# Reading a Nanobody Interface on an IrrE N-terminal-like Domain

Start with a phenylalanine. It sits on a helix near the front of the target, a greasy ring with lysines and an arginine for neighbors, so a binder here has to satisfy oil and positive charge side by side. The target is an IrrE N-terminal-like domain-containing protein from Eubacteriales, and the binder is a nanobody.

Nothing here has been measured at the bench: the structures are computed, and each effect is called from a structure prediction model's interface score.

Target sequence: MIPTDKLEFICRKCHIIKEFAPLPESILGYYYCDGNYYVILINESIRDDEKLYRCVLAEEIGHYRTTIGDITPRKYMCYRDRLTVDKKEHLALRWATDFMVPTGMLIDTLREWLQPTLDGLVEYFQVTKEFMLHKLRFMSKQNCLWDIDGKRSLYLANFPSVHIYERI

Starting nanobody: QVQLQESGGGLVQAGGSLRLSCAASGSISSFDLLGWYRQAPGKLRELVAAIDSDGIITYADSVKGRFTISRDNAKNTVYLQMNSLKAEDTAVYYCNAFRERDNGADDYWGQGTQVTVSS

The two are predicted to dock like this:
Amino acid sequence: MIPTDKLEFICRKCHIIKEFAPLPESILGYYYCDGNYYVILINESIRDDEKLYRCVLAEEIGHYRTTIGDITPRKYMCYRDRLTVDKKEHLALRWATDFMVPTGMLIDTLREWLQPTLDGLVEYFQVTKEFMLHKLRFMSKQNCLWDIDGKRSLYLANFPSVHIYERI
Amino acid sequence: QVQLQESGGGLVQAGGSLRLSCAASGSISSFDLLGWYRQAPGKLRELVAAIDSDGIITYADSVKGRFTISRDNAKNTVYLQMNSLKAEDTAVYYCNAFRERDNGADDYWGQGTQVTVSS
């Protein structure tokens, strides 16, 4: 799993101001540039929800990474309500899921487990279930079948159904 | 790929000292962040100390003043000097090397070394 201090290091390195703020309940995070500064606001209501904080912060950094100086106020963003993602939000979420759940680490984790489960992946990577499902969806669009150990493969052709396929 | 190997763990009495070493199989000068993390049974892995490419160091509050991180780029080695050890420092200590990429990151971990502090 990627420790939270890595996300906060990126903010420091990139000179992104990260602040907790009293945002509307429907907005968990917000990224903008005000002409001189890159700013990420995190809803203070999720301060103590570490998994959700990690996912929200990663996605806002994803917006920084995939847009240059985005100063346009973004509309309300709820993780669940945004399953139909436009191109900018798709790129940001892909960056975030690849960063927090690197494909190689995911496959290595599956290789170590006899009976892998979605809940086990969620707990290992310390992300939300919805965030992990986004990662798996992105993988399904790259390949329908992912080798684990030469005997087992992760089968994603029927996503959101996820299956471990064993060869003879 | 870079492999990390920790050494220097062991059993020590409270108030004692240990020095951990982390040998890398390749150059450590290219990493954005080098660090030590620890995990006690039943707890999440936590940051102990990290040093960035500019030499800026971050310590967990619980170890400030007692632990010192350093690196030797010529030997591709990261060190953790642990002084005034306490029972709550008992954990597996992991070395980490981190580098951000355009899409994703390189995030290398060692196998860990056990540190046990007895009273």
């Amino acid at each position: 799993m990627i420790p939270t201090d890595k996300l906060e290091f990126i903010c420091r390195k990139c000179h992104i101001i990260k602040e907790f703020a009293p945002l509307p309940e429907s907005i968990l995070g917000y990224y903008y540039c005000d002409g001189n500064y890159y700013v990420i606001l995190i809803n203070e209501s999720i301060r103590d929800d570490e998994k959700l904080y990690r996912c929200v912060l990663a996605e806002e950094i994803g917006h920084y990474r995939t847009t240059i100086g985005d100063i346009t106020p973004r509309k309300y963003m709820c993780y669940r309500d945004r399953l139909t993602v436009d191109k900018k939000e798709h790129l940001a979420l892909r960056w975030a899921t690849d960063f927090m759940v690197p494909t190689g680490m995911l496959i290595d984790t599956l290789r170590e487990w006899l009976q892998p489960t979605l809940d086990g992946l969620v707990e290992y990577f310390q992300v939300t279930k919805e965030f992990m499902l986004h990662k798996l969806r992105f993988m399904s669009k790259q390949n329908c079948l992912w080798d684990i150990d030469g005997k087992r493969s992760l089968y994603l052709a029927n996503f959101p159904s996820v299956h471990i396929y064993e060869r003879i | 790929q870079v492999q990390l190997q920790e050494s220097g763990g062991g059993l020590v009495q409270a108030g004692g000292s240990l020095r951990l070493s982390c040998a890398a199989s390749g150059s450590i000068s290219s990493f954005d962040l080098l660090g030590w993390y620890r995990q006690a049974p039943g707890k999440l892995r936590e940051l102990v100390a990290a040093i960035d490419s500019d030499g800026i160091i971050t310590y967990a509050d619980s170890v400030k003043g007692r632990f010192t991180i350093s690196r030797d780029n010529a030997k591709n080695t990261v060190y953790l000097q642990m002084n005034s050890l306490k029972a709550e420092d008992t954990a597996v200590y992991y070395c980490n090397a981190f580098r951000e990429r355009d899409n994703g990151a390189d995030d290398y971990w060692g196998q860990g070394t056990q540190v046990t502090v007895s009273s």

Numbering runs sequentially along each chain, so it differs from the usual antibody schemes. That opening phenylalanine is the target's Phe9. In the starting model, the nanobody's Asp32, Leu33, Asp52 and Phe98 all pack on it. Asp52 also pairs with the target's Arg12, and the nanobody's Glu100 with the target's Arg65. Each design below changes the running best, which for now is this start.

## I56R + F98D

Our first design joins I56R in CDR2 to F98D in CDR3, and it falls far behind in the prediction. The running best stays. Ile56 only grazes the target's Arg12, while Phe98 packs on Lys6, Phe9 and Phe99. The new model gives no trustworthy placement, so its contacts can't be read. Perhaps a charged, smaller Asp98 cannot replace the ring against two target phenylalanines, though the pair is not separated.

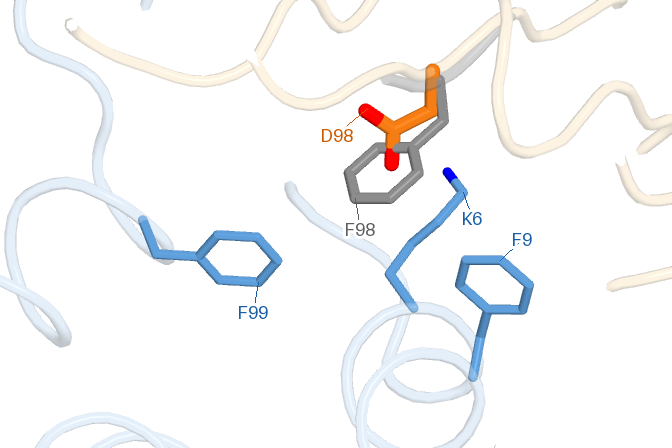
F98D near the target's Lys6, Phe9 and Phe99, with the old side chain gray, the new one orange and the target's residues blue. Each close-up shows one of several predicted models, with close polar atoms joined by dashes; the text counts only contacts that most of the models share.

## F98Y + D107K

Now F98Y and D107K, both in CDR3. Predicted affinity falls steeply, and neither mutation is kept. Tyr98 would keep an aromatic ring; Asp107 starts out packed on the target's Ile2. Again the pose is unreliable. One possible reason is Lys107, which brings positive charge to a region that already holds the target's Lys6. We can't say which mutation does the damage.

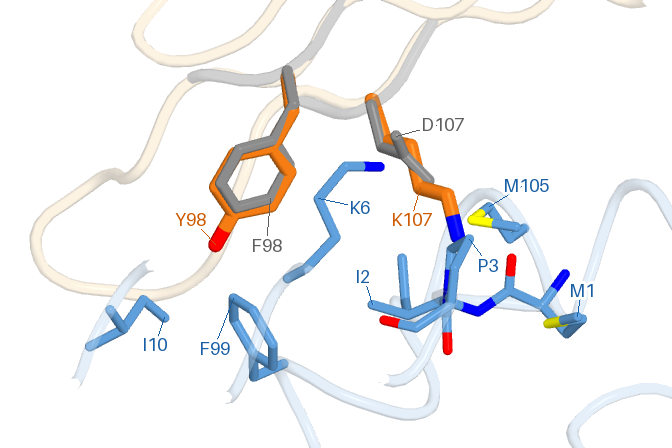
F98Y and D107K, laid onto the earlier design's pose, near the target's Met1, Ile2, Pro3, Lys6, Ile10, Phe99 and Met105.

## G104N

G104N travels alone, in CDR3, and it scores far below the running best, which stands. Gly104 makes only slight contact with the target's Phe99, so little direct binding is at stake. Yet the model loses its confident placement. My inference is that the loop needs glycine's small size or flexibility here, and any side chain costs it something.

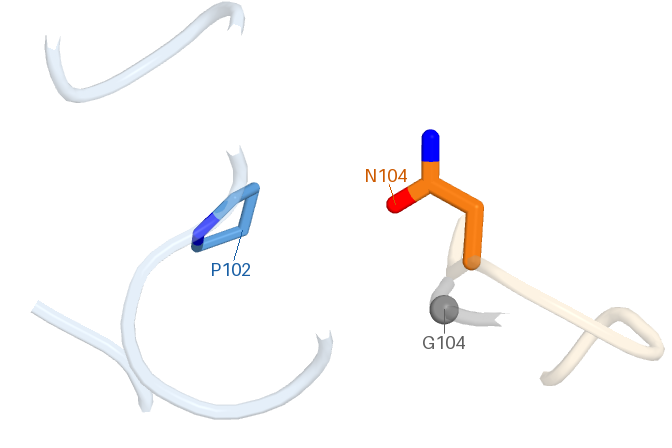
G104N near the target's Pro102.

## L33N + F98W

Here L33N in CDR1 meets F98W in CDR3. It is a large predicted loss, and we go back to the running best. Both original residues pack on the target's Lys6 and Phe9, and Phe98 reaches Phe99 as well. No dependable pose comes back. Polar Asn33 is probably a poorer partner for Phe9 than leucine, but Trp98 arrives with it and may share the blame.

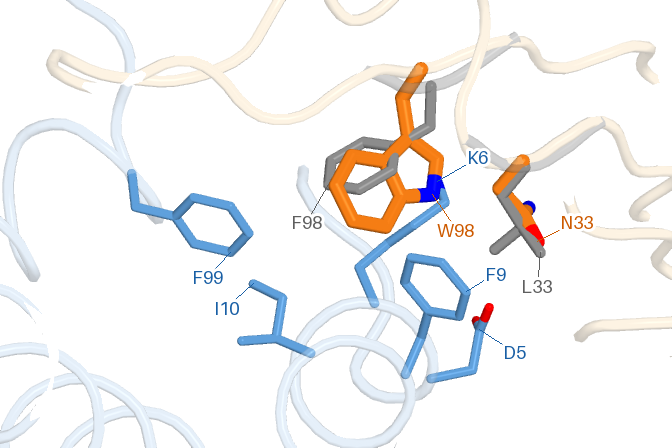
L33N and F98W, laid onto the earlier design's pose, near the target's Asp5, Lys6, Phe9, Ile10 and Phe99.

## D32L + F98G

D32L in CDR1 and F98G in CDR3 come next, and this design is far behind in the prediction. It is dropped. Asp32 packs on the target's Phe9, and Phe98 on Lys6, Phe9 and Phe99. The modelled complex is too uncertain to show replacements for those contacts. Glycine has no side chain to offer, which likely hurts, although Leu32 could matter too.

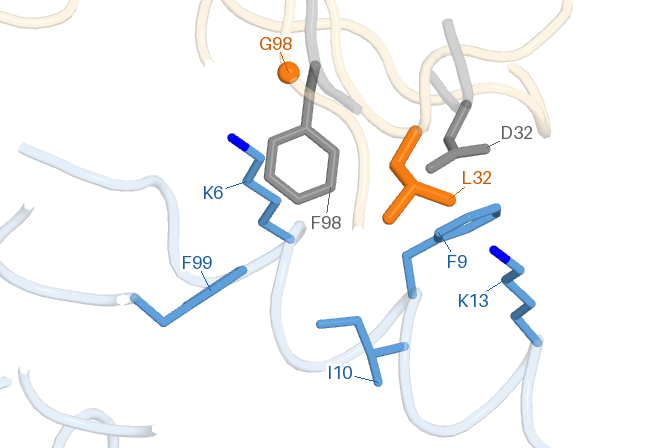
D32L and F98G near the target's Lys6, Phe9, Ile10, Lys13 and Phe99.

## F98M + D107F

Could a flexible greasy chain do the job? F98M is paired with D107F, again within CDR3, and predicted binding is much weaker. The running best is unchanged. Phe98 gives up its ring against the target's Lys6, Phe9 and Phe99, and Asp107 gives up its place on Ile2, with no confident model to show what follows. Met98 is greasy but not aromatic, which may be part of the trouble; bulky Phe107 may be another.

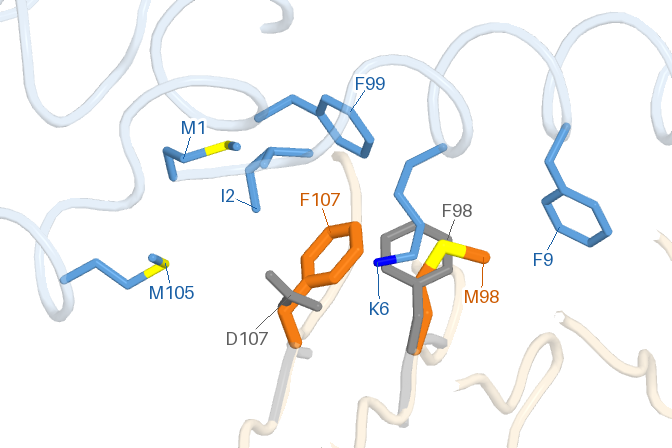
F98M and D107F, laid onto the earlier design's pose, near the target's Met1, Ile2, Lys6, Phe9, Phe99 and Met105.

## L33F + N96D

L33F in CDR1 goes with N96D in CDR3: a large predicted loss, and neither is carried forward. Leu33 packs on the target's Lys6 and Phe9, while Asn96 hydrogen-bonds to Lys6. An acid facing a lysine looks sensible on charge alone, so the original contacts don't explain this result, and the new pose is too unsure to help.

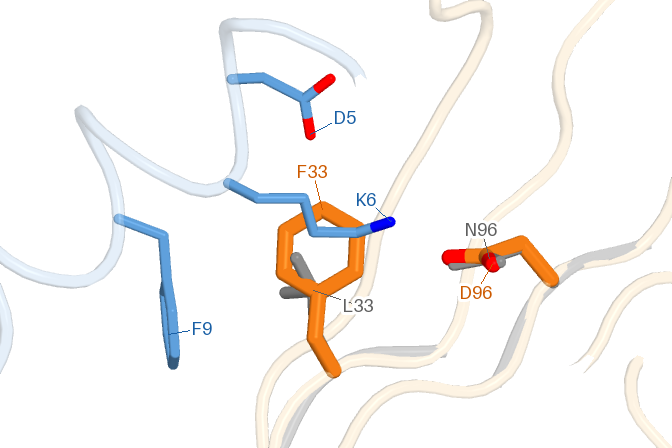
L33F and N96D, laid onto the earlier design's pose, near the target's Asp5, Lys6 and Phe9.

## D32V + G104L

D32V in CDR1 and G104L in CDR3 together score far below the running best, so the start still leads. Asp32 packs on the target's Phe9; Gly104 just brushes Phe99. The placement is lost once more. Leu104 adds bulk where G104N, on its own, already failed in the prediction, so crowding in that loop is a fair guess. Val32's share remains open.

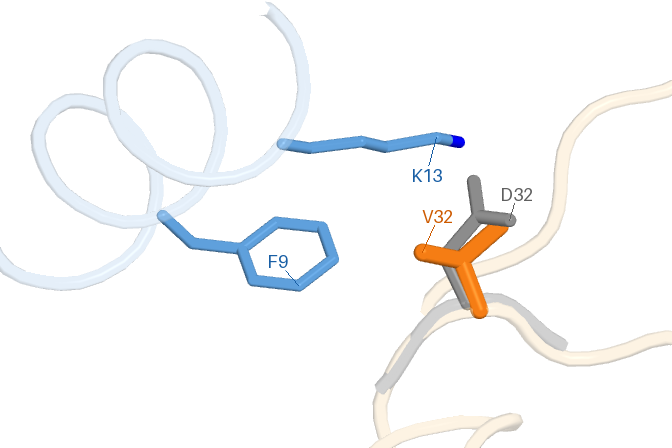
D32V, laid onto the earlier design's pose, near the target's Phe9 and Lys13.

## D102R + N103Q

Two neighbors in CDR3 change here, D102R and N103Q, and the design comes out ahead in the prediction. Both mutations are kept, giving a new running best. Arg102 touches the target's Trp95 as lightly as Asp102 did. Gln103 gains slight contact with Arg94 and Asp98, where Asn103 had nothing steady. Elsewhere, Glu100 stops packing on Ile10. These contacts are too thin to explain the gain, or to split it between the two.

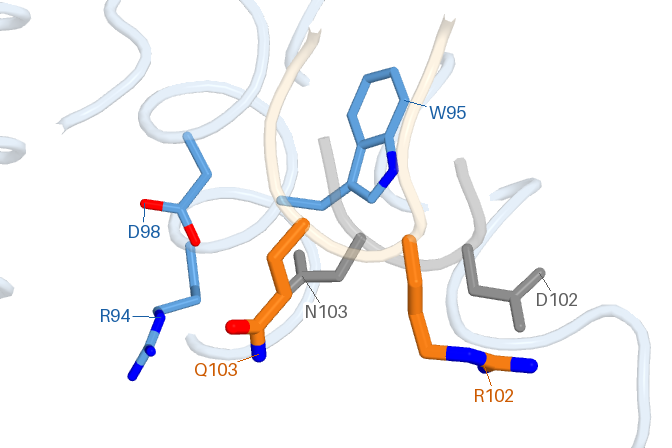
D102R and N103Q near the target's Arg94, Trp95 and Asp98.

## L34M

L34M, in CDR1, stands alone, so its effect is isolated: a predicted gain, and it joins the running best. Yet neither Leu34 nor Met34 holds any steady contact with the target. What does appear is a salt bridge between the nanobody's Asp107 and the target's Lys6. The benefit is presumably indirect, with one greasy side chain replacing another away from the target, but the contacts don't show how.

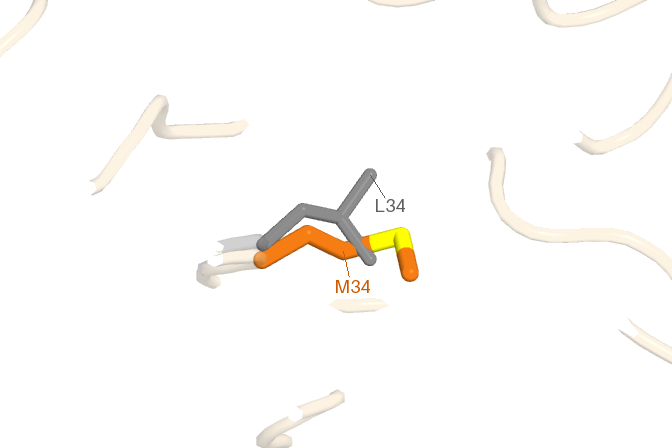
L34M, with no target residue close enough to be drawn.

## N96W

With N96W, in CDR3, predicted affinity falls sharply, and the running best holds. This time we can see a pose, and it has shifted. Trp96 packs on the target's Pro3 and Lys6 in place of Asn96's hydrogen bond to Lys6. Leu44 gains Trp113 and Tyr124, but Leu33 loses Phe9, and Tyr37 loses its packing on Pro3 and its hydrogen bond to Asp5. Tryptophan's size probably pushes the nanobody off its original footing.

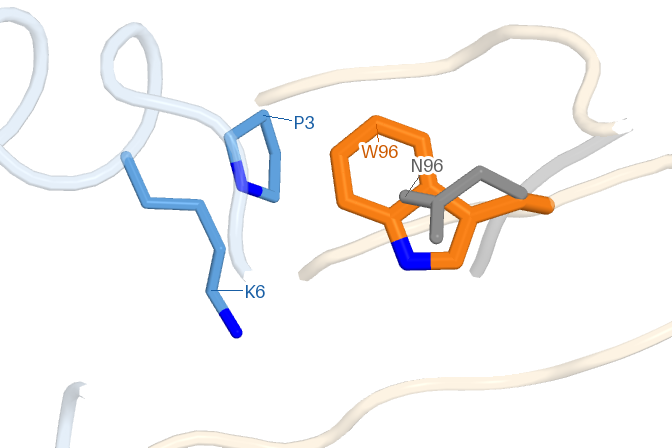
N96W near the target's Pro3 and Lys6.

## G104H

G104H returns to the CDR3 glycine and comes out behind in the prediction, plainly though not drastically. It is not adopted. Gly104's light touches on the target's Asp98 and Phe99 disappear, and His104 finds nothing steady. Phe98 gains packing on Phe9 and Glu100 on Ile10, but Tyr37 loses a hydrogen bond to Lys6 and Asp107 its packing on Ile2. As with Asn104, a side chain seems unwelcome here.

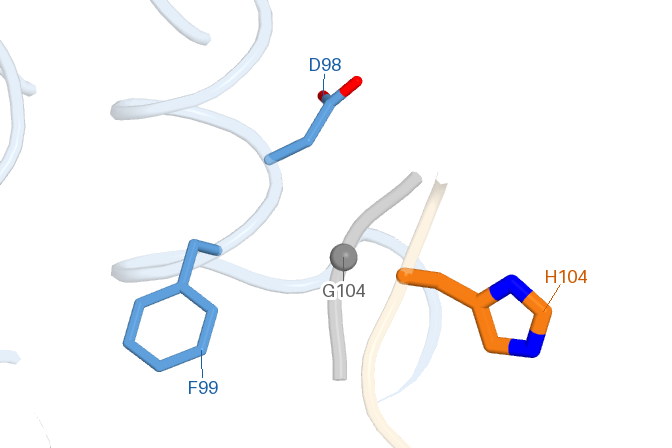
G104H near the target's Asp98 and Phe99.

## Q103S + D107N

Q103S and D107N, both in CDR3, bring a predicted gain. Both are carried forward in a new running best. Ser103 hydrogen-bonds to the target's Asp98, which Gln103 only grazed. Asn107 gives up Asp107's salt bridge with Lys6, but its side chain hydrogen-bonds to the backbone of Met1 and it still packs on Ile2. Leu33 no longer packs on Lys6. The new polar contacts plausibly outweigh the lost charge pair, though neither mutation can claim the gain alone.

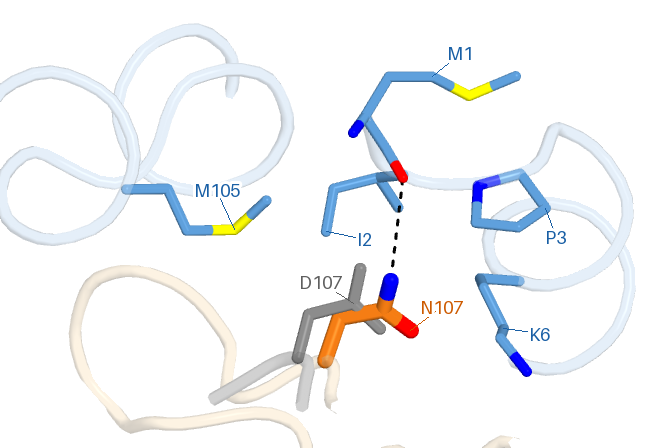
D107N near the target's Met1, Ile2, Pro3, Lys6 and Met105.

## D32V + D52V

Two acids become valine: D32V in CDR1 and D52V in CDR2. The design falls far below the running best, which stays put. Both aspartates pack on the target's Phe9, and Asp52 also forms salt bridges with Arg12 and Lys13. The new placement can't be trusted. Valine has no charge to offer those basic residues, a likely cost, but this pair alone doesn't divide the loss.

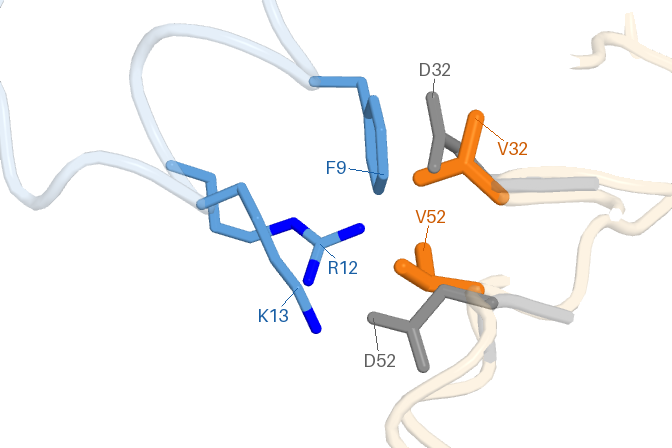
D32V and D52V, laid onto the earlier design's pose, near the target's Phe9, Arg12 and Lys13.

## D52V

Take D52V by itself, and predicted binding is weaker, by a plain rather than a large margin. The running best remains. Val52 still packs on the target's Phe9, but the salt bridges with Arg12 and Lys13 are gone. Glu100 gains packing on Ile10, and Trp109 a hydrogen bond to the backbone of Met1, without making up the difference. The lost charge pairing is the likeliest reason. Since the double mutant falls further, D32V seems to add harm of its own.

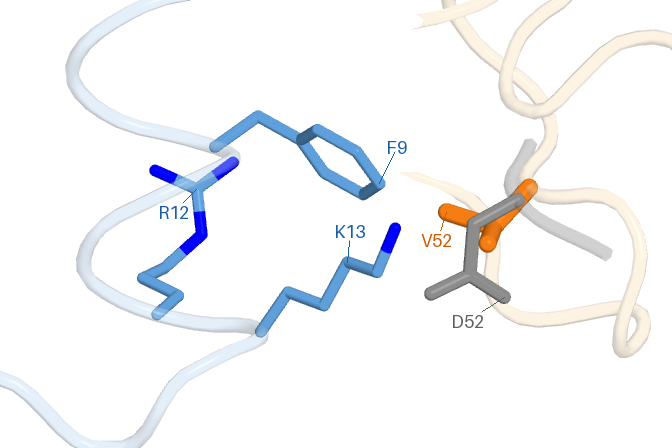
D52V near the target's Phe9, Arg12 and Lys13.

## D54Y + A105R

D54Y in CDR2 and A105R in CDR3 make a large predicted loss together, and neither is kept. Asp54 forms a salt bridge with the target's Lys13; Ala105 packs on Phe99. No reliable pose shows what takes their place. Tyrosine can't replace the aspartate's negative charge, which may contribute, but long, charged Arg105 is an equally open suspect.

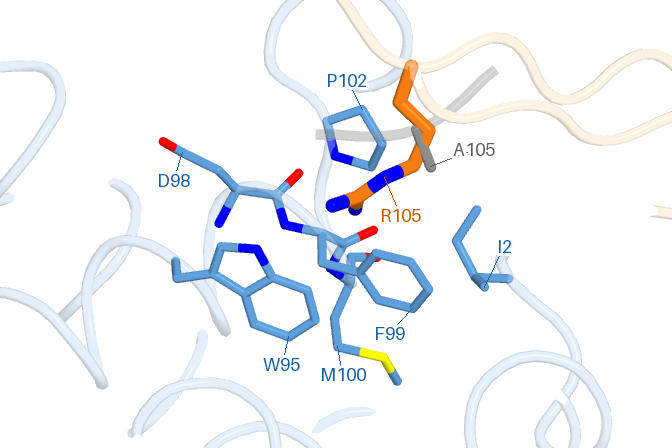
A105R, laid onto the earlier design's pose, near the target's Ile2, Trp95, Asp98, Phe99, Met100 and Pro102.

## F98W + A105F

More aromatic surface, then: F98W and A105F, both in CDR3. The design scores far below the running best. Oddly, packing grows. Trp98 adds Phe9 and Ile10 to the target's Lys6 and Phe99, and Phe105 adds Ile2 and Pro102 to Phe99. But Glu100 loses Phe99, Ser103 its hydrogen bond to Asp98, and Asn107 its packing on Ile2. The added bulk probably disturbs neighbors that were already well placed.

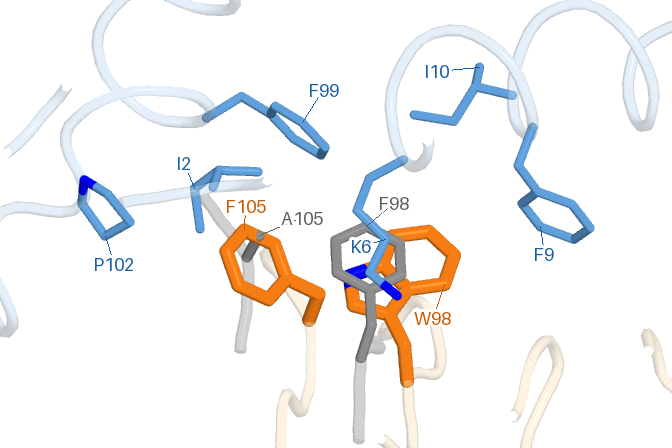
F98W and A105F near the target's Ile2, Lys6, Phe9, Ile10, Phe99 and Pro102.

## The design that stands

The overall best is therefore the design carrying L34M, D102R, N103S and D107N. It scores far above the start in the prediction, with a confident modelled interface.

Final nanobody: QVQLQESGGGLVQAGGSLRLSCAASGSISSFDLMGWYRQAPGKLRELVAAIDSDGIITYADSVKGRFTISRDNAKNTVYLQMNSLKAEDTAVYYCNAFRERRSGADNYWGQGTQVTVSS

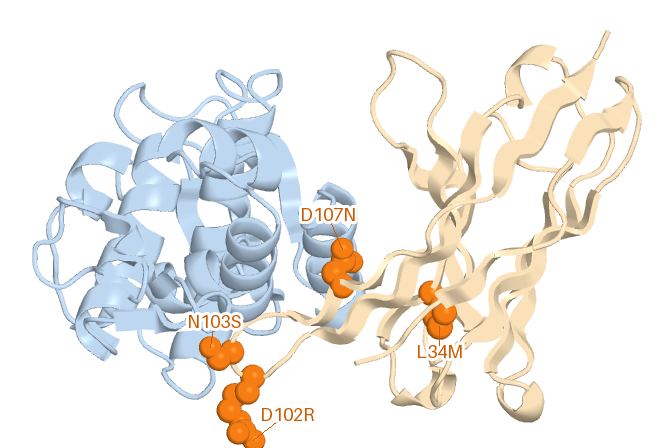
The whole final complex, target pale blue and binder pale orange, with the side chains that differ from the start as orange spheres.

## What this target wants from a binder

The predictions favor a greasy center ringed by well-placed polar and acidic groups. At the center, keep Phe98 against the target's Lys6 and Phe99. Asp, Tyr, Trp, Gly and Met all lose there, though always alongside a second mutation. Leu33 suits Phe9; Asn and Phe fare badly, again only in pairs.

Around that center, the target's basic residues call for acids. Asp52 has the clearest support, because D52V loses on its own. Asp54 faces Lys13 and Glu100 faces Arg65, but Asp54 was changed only in company and Glu100 never. Asp32 also looks worth keeping.

In CDR3, leave position 104 as glycine: Asn and His each lose alone. Avoid tryptophan at 96, where Asn96 bonds to Lys6. Small Ala105 looks safer than Arg or Phe, with the doubt that paired mutations bring. Ser103 and Asn107 offer modest polar side chains to Asp98 and the backbone of Met1, and they gain together; Lys or Phe at 107 appears only in losing pairs.

Finally, Met34 helps in the prediction without touching the target, and Arg102 arrives in a gain that its contacts don't explain. More contact is not automatically better here: the predictions favor side chains that fit without disturbing their neighbors.